Editing a nanobody against a WYL domain protein

The starting design was a 113-residue nanobody, modelled with all three CDR loops against the strands and adjoining helices of a WYL domain-containing protein from an Armatimonadota bacterium. The structures and binding effects described here all came from computation rather than experiment.

Target sequence: MDFEKLDRELDKGKKIAVTYEYPSTIRDKATGSIYRQRTDELLDVAPERKRLFVRYKGKTPIWIEAYEVIRIEGMESKS

Starting nanobody: DVQLVESGGGLVQPGGSLRLSCAASESIFRFRPMAWYRQGPGEQRELVAVIDDAGGTVYADSVKGRFTISRDNAKNMVYLLMSNLRPEDTAVYYCNRLWKKPWGQGTQVTVSS

Predicted structure:
Amino acid sequence: MDFEKLDRELDKGKKIAVTYEYPSTIRDKATGSIYRQRTDELLDVAPERKRLFVRYKGKTPIWIEAYEVIRIEGMESKS
Amino acid sequence: DVQLVESGGGLVQPGGSLRLSCAASESIFRFRPMAWYRQGPGEQRELVAVIDDAGGTVYADSVKGRFTISRDNAKNMVYLLMSNLRPEDTAVYYCNRLWKKPWGQGTQVTVSS
């Protein structure tokens, strides 16, 4: 994960989507997994803490661990 | 060119209120969450409250229900309304982006009878 690139894109007002694993109460029969995936907007990064800040469900800012991230995608620029 | 200026601190009695202000440069403030931190004597700097660019907020448990963070995006200002202050709230208060350098000088809040 390239935190410096993400930081530069955020300074430009780029909207960035983060897909990450989060705990779930629903188990997957095939894998036995209790984790599910979400995609939320990236708000900021904290490289020294290995964390990202996202807008959970379009509403509540939360921290996620960098190792929980599956995929990061650019969207459209903020005005 | 980066400036963070905290103000509004002072001496207040327990149960009192204060409103802190933070003026930030546009380059620091634009598109980013902003936060208030505090550092007591001999302690590490701790996060108190966060406000994202859309107004979503998160608070430390120790201040939840007593402190309110707000922002004015047009003026590049962040505020912390502190109510029902306690002696343990005594600290230097700082505003910033999320754990980024540089830091401002902070503003001293002292809660004492």

Numbering is sequential along each chain, not an antibody scheme. The binder's Arg32 and Lys100 reached into an acidic patch formed by target Asp7, Asp11 and Asp44. Next to it, binder Pro33, Val50 and Leu98 covered a hydrophobic surface made of target Leu43, Phe53 and Trp63, while two CDR2 aspartates paired with target Arg55.

The first mutant was D52K+D53Q+L98I. Both aspartates had paired with target Arg55, Asp53 also with Lys78, and binder Leu98 had rested on target Asp44, Phe53 and Trp63. Relative to the start, the edits were predicted to strongly disfavor complex formation. No reliable pose emerged, so lost charge pairing was only a plausible cause, and the start remained the working design.

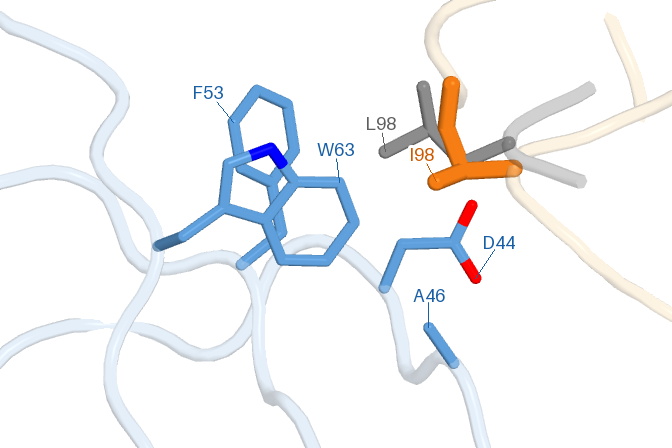
L98I beside target Asp44, Phe53 and Trp63, with the old side chain gray, the new one orange and target residues blue. These views use one predicted model apiece and draw its polar contacts as dashes; a bond that most other predictions lack is treated as absent in the text.

R32L+L98S+K100V changed the same leucine along with Arg32, which had formed salt bridges across the target's acidic patch, and Lys100, which had paired with target Asp7 and Asp44. Introduced together, these edits severely impaired predicted binding. The nanobody could not be placed with confidence, perhaps because it had lost both positive charge and hydrophobic cover.

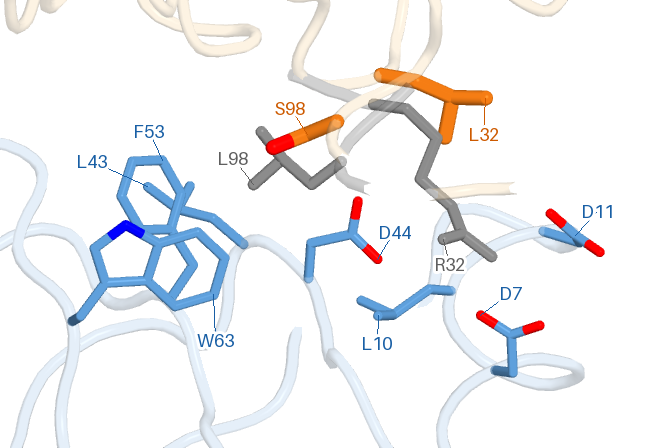
R32L+L98S overlaid on the earlier pose, near target Asp7, Asp11, Asp44, Phe53 and Trp63.

R32K+D52Y+L98Q replaced the binder residues facing the target's acidic patch, its Leu43 and Arg55, and its Phe53 and Trp63, respectively. Predicted affinity fell sharply, with no trustworthy pose. Keeping a positive charge at binder position 32 was not enough in this company.

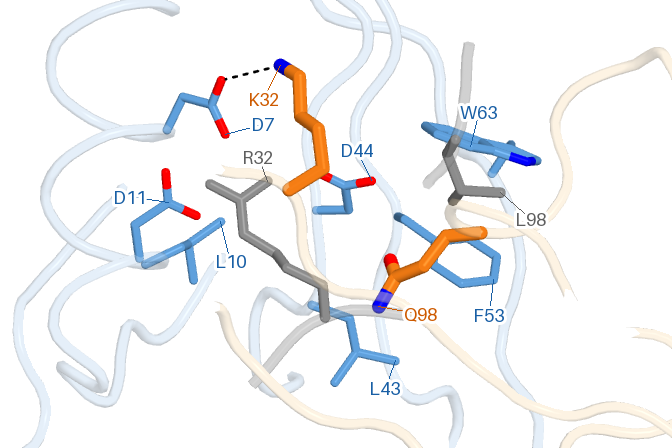
L98Q+R32K near target Asp7, Asp11, Asp44, Phe53 and Trp63.

P33Y+K100Y put tyrosines in place of Pro33, which lay against target Leu43, Asp44 and Phe53, and Lys100, which had hydrogen-bonded to the target's Val45 backbone besides making its salt bridges. Carrying both, the binder was predicted to bind far worse than the working design. It found no convincing position, and I suspect that at least one ring was too bulky.

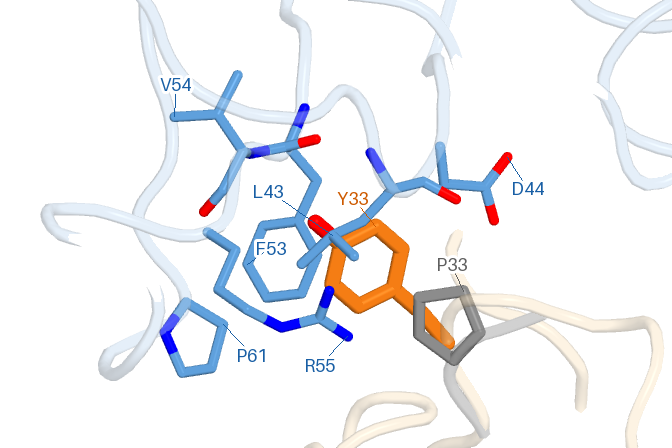
P33Y overlaid on the earlier pose, near target Leu43, Asp44 and Phe53.

R32Y+A54Q changed the arginine at the target's acidic patch and an alanine that only grazed target Arg55. With these edits, the modelled interaction was badly undermined and the pose uncertain. Since the alanine had touched so little, losing the arginine's salt bridges seemed the likelier cause. The starting sequence was still the working design.

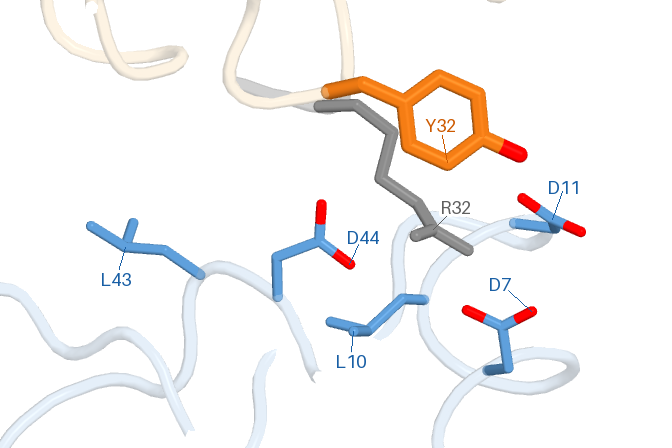
R32Y overlaid on the earlier pose, near target Asp7, Leu10, Asp11 and Asp44.

Next came I28T+D53K+A54Y. Binder Ile28 had no consistent partner, Asp53 paired with target Arg55 and Lys78, and Ala54 brushed that arginine. The combination was predicted to favor complex formation and became the working design. The new Thr28 touched target Asp11, and Lys53 formed a salt bridge with target Glu41. Binder Tyr54 hydrogen-bonded to that glutamate and lay across it, target Leu43 and Arg55. These gains apparently outweighed the loss of the old CDR2 salt bridges, including that of binder Asp52, though no single edit could be credited.

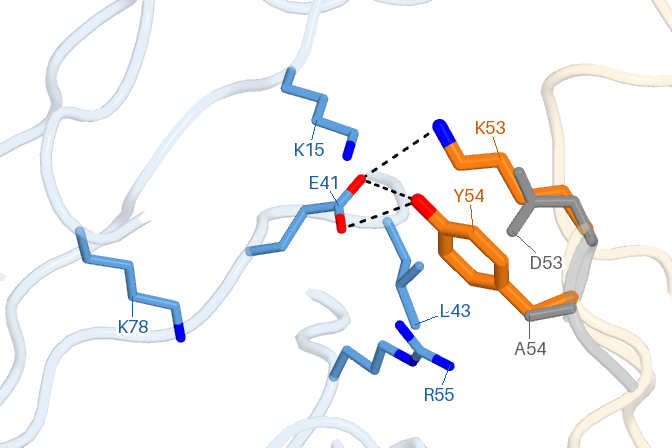
A54Y+D53K among target Glu41, Leu43, Arg55 and Lys78.

F31L+K100R replaced Phe31, then against target Asp11, Lys12 and Gly13, and Lys100, which by now held no stable contact. In this binder the pair improved predicted binding and was kept. Leu31 touched only target Asp11, while Arg100 paired with target Asp7 and Asp44, hydrogen-bonded to the Val45 backbone and leaned on Pro47. Arginine's broad guanidinium group may have engaged this site more steadily than lysine's amine, although the leucine could also have contributed.

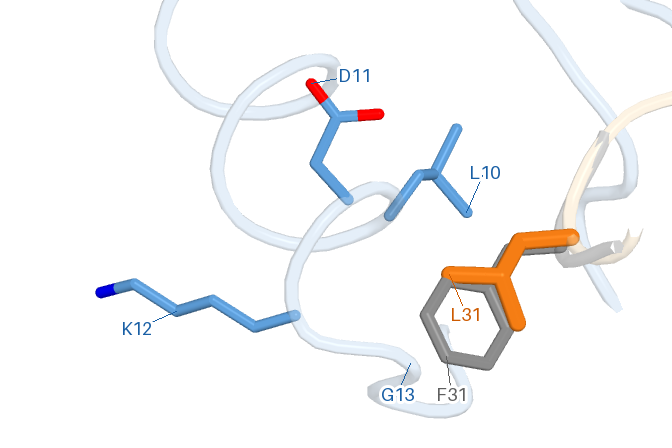
F31L beside target Asp11, Lys12 and Gly13.

V58I+L98Y enlarged two binder residues, Val58 on target Pro61 and Leu98 on target Asp44, Phe53 and Trp63. Carrying these edits, the nanobody was expected to bind worse, and they were dropped. Ile58 additionally reached target Phe53. Tyr98 kept target Trp63, met Ala46 and hydrogen-bonded to Arg51, but left Asp44 and Phe53. The new polar contact may have been a poor trade for leucine's fit.

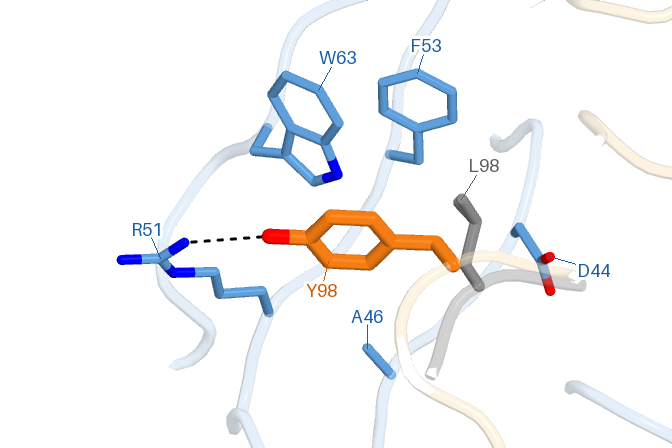
L98Y among target Asp44, Ala46, Arg51, Phe53 and Trp63.

Y54F+G56A removed the hydroxyl that bonded to target Glu41 and added a methyl where glycine skimmed target Lys59 and Pro61. The computed interaction was essentially undisturbed, and the working design stayed. Phe54 still covered target Glu41, Leu43 and Arg55, and Ala56 met target Pro61. The ring thus seemed to matter more than its hydrogen bond, unless the alanine offset a loss.

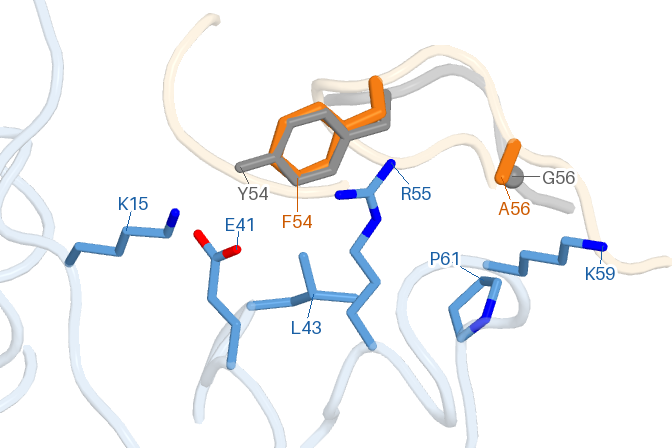
Y54F+G56A near target Glu41, Leu43, Arg55, Lys59 and Pro61.

R32N+P33V+R100K altered both arginines at the target's acidic patch and the proline on target Leu43, Asp44 and Phe53. Relative to the working design, the mutant was predicted to disfavor complex formation and was set aside. Val33 kept the proline's contacts, and Lys100 kept the salt bridges but lost target Val45 and Pro47. Asn32 scarcely reached target Asp11, so a weaker hold on the acidic patch was the likely cost.

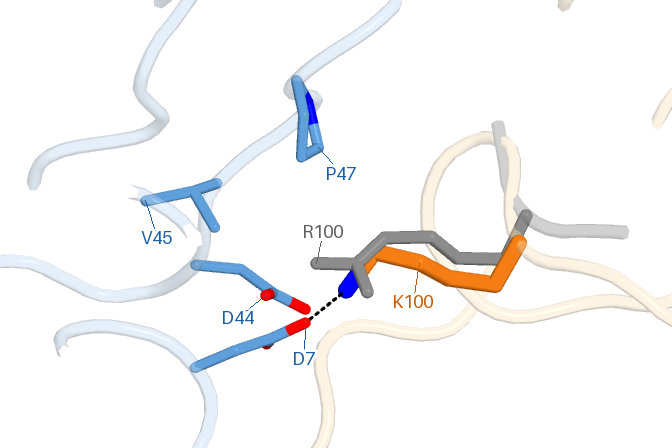
R100K beside target Asp7, Asp44, Val45 and Pro47.

K53R+T57V changed the lysine paired with target Glu41 and a threonine at the fringe of target Pro61. Predicted affinity stayed about the same, and neither edit was kept. Arg53 made the same salt bridge and Val57 remained marginal, suggesting that either positive side chain could serve at binder position 53.

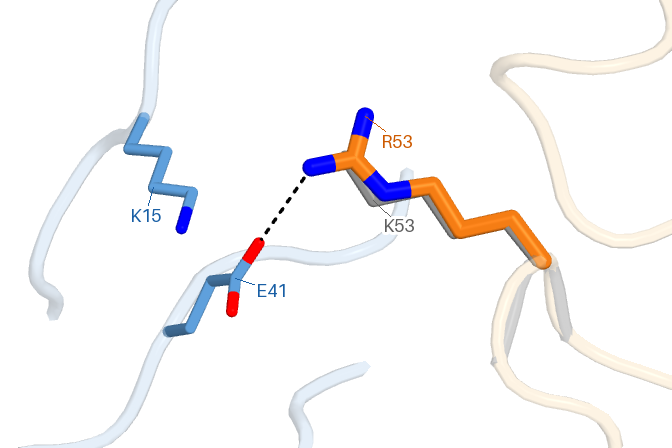
K53R near target Lys15 and Glu41.

R32Y+D52V+W99Y replaced the binder residues on the target's acidic patch, Leu43 and Arg49, respectively. Together they greatly impaired predicted binding and were discarded. There was no dependable pose to inspect, but the result echoed the earlier mutant with an uncharged ring in place of binder Arg32.

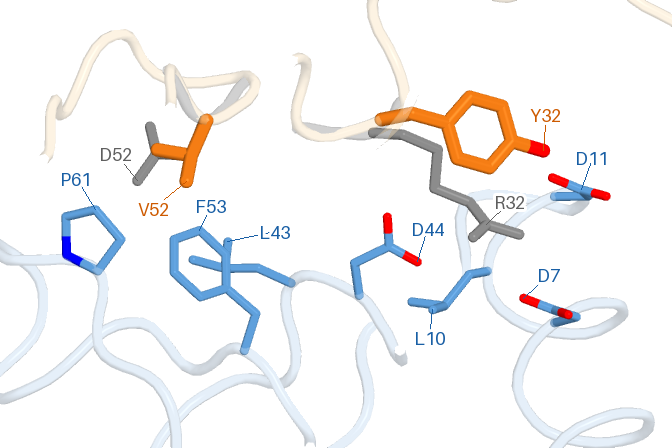
R32Y+D52V overlaid on the earlier pose, near target Asp7, Asp11, Leu43 and Asp44.

P33A+G56M changed the proline over target Leu43, Asp44 and Phe53 and the glycine near target Lys59 and Pro61. Carrying this pair, the binder was predicted to bind better, and it became the working design. Ala33 made a backbone hydrogen bond to target Asp44, presumably through the amide hydrogen that proline lacks. Met56 settled on target Pro61, and binder framework Leu47 met target Trp63. Either edit might explain the gain, which came although Arg32 lost its hydrogen bond to the target's Asp7 backbone and Arg100 its salt bridge to target Asp44.

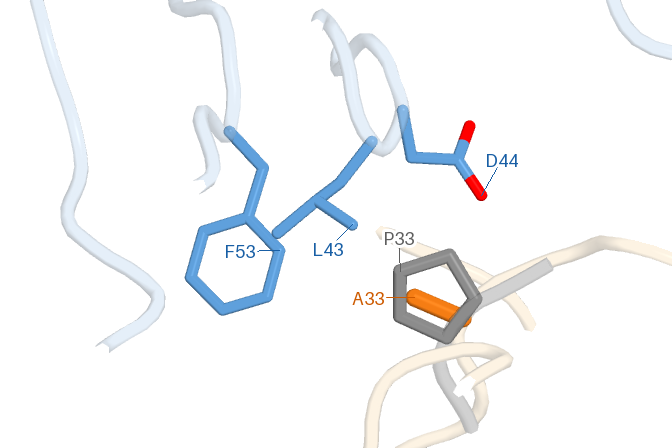
P33A beside target Leu43, Asp44 and Phe53.

Y54A+R100K exchanged the ring on target Glu41, Leu43 and Arg55 and the arginine on target Asp7, Val45 and Pro47. The modelled interaction was severely undermined, and the mutant was dropped. Ala54 only grazed target Arg55, and binder Lys100 had no lasting partner. Two anchors seemed to have gone at once, and their shares could not be separated.

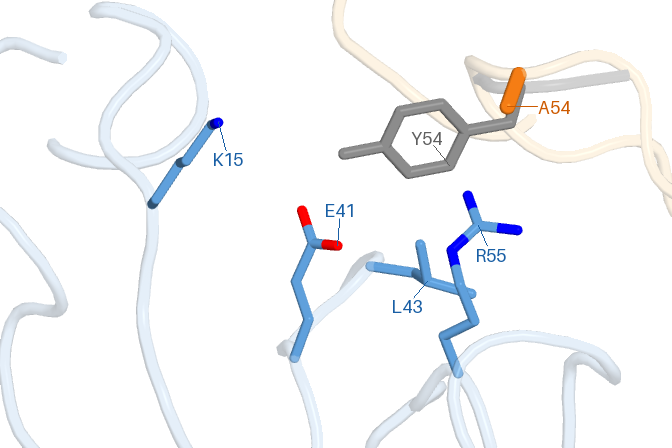
Y54A near target Glu41, Leu43 and Arg55.

A33T+K101R changed the alanine bonded to target Asp44 and a lysine just within reach of target Glu48. It was predicted to leave complex formation largely unaffected and was not carried forward. Thr33 kept the backbone bond and added target Phe53, while Arg101 formed a salt bridge with target Glu48. The contacts did not explain why these additions brought no clear gain.

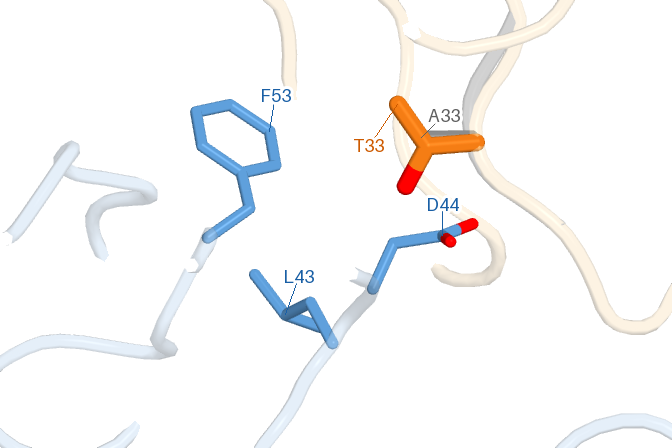
A33T beside target Leu43, Asp44 and Phe53.

M56S+R100D replaced the methionine on target Pro61 and the arginine on target Asp7, Val45 and Pro47. Introduced into the working design, it impaired predicted binding and was not kept. Ser56 still touched target Pro61, but binder Asp100 held no stable contact, probably because the target's acidic patch repelled it.

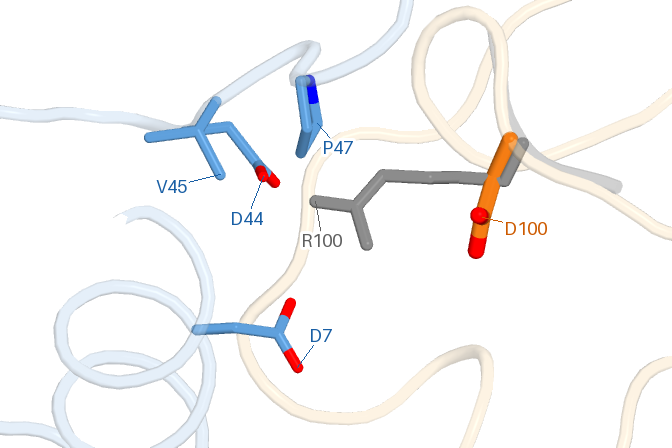
R100D near target Asp7, Asp44, Val45 and Pro47.

The best design overall therefore carried I28T+F31L+P33A+D53K+A54Y+G56M+K100R. It was predicted to bind far better than the start, with a confidently modelled interface.

Final nanobody: DVQLVESGGGLVQPGGSLRLSCAASESTFRLRAMAWYRQGPGEQRELVAVIDKYGMTVYADSVKGRFTISRDNAKNMVYLLMSNLRPEDTAVYYCNRLWRKPWGQGTQVTVSS

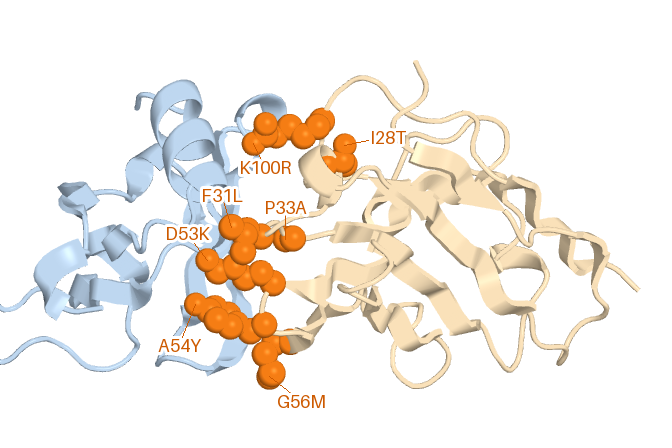
The final complex, with the target pale blue, the binder pale orange and side chains that differ from the start as orange spheres.

For this target, the predictions favor arginines at binder positions 32 and 100, facing the acidic patch of target Asp7, Asp11 and Asp44. At position 33 they favor a small residue whose backbone can bond to target Asp44. In CDR2 they favor a positive side chain at 53 for target Glu41, an aromatic ring at 54 over target Leu43 and Arg55, and possibly methionine at 56 on target Pro61. Leucine at 98 appears to suit target Phe53 and Trp63.

The changes to avoid seem to be a bulky ring at binder position 33, loss of the ring at 54, and an acidic or uncharged residue at 100. Every mutant that replaced binder Arg32, Asp52 or Leu98 was also predicted to bind worse. Because edits always came in groups, each of these preferences remains an inference.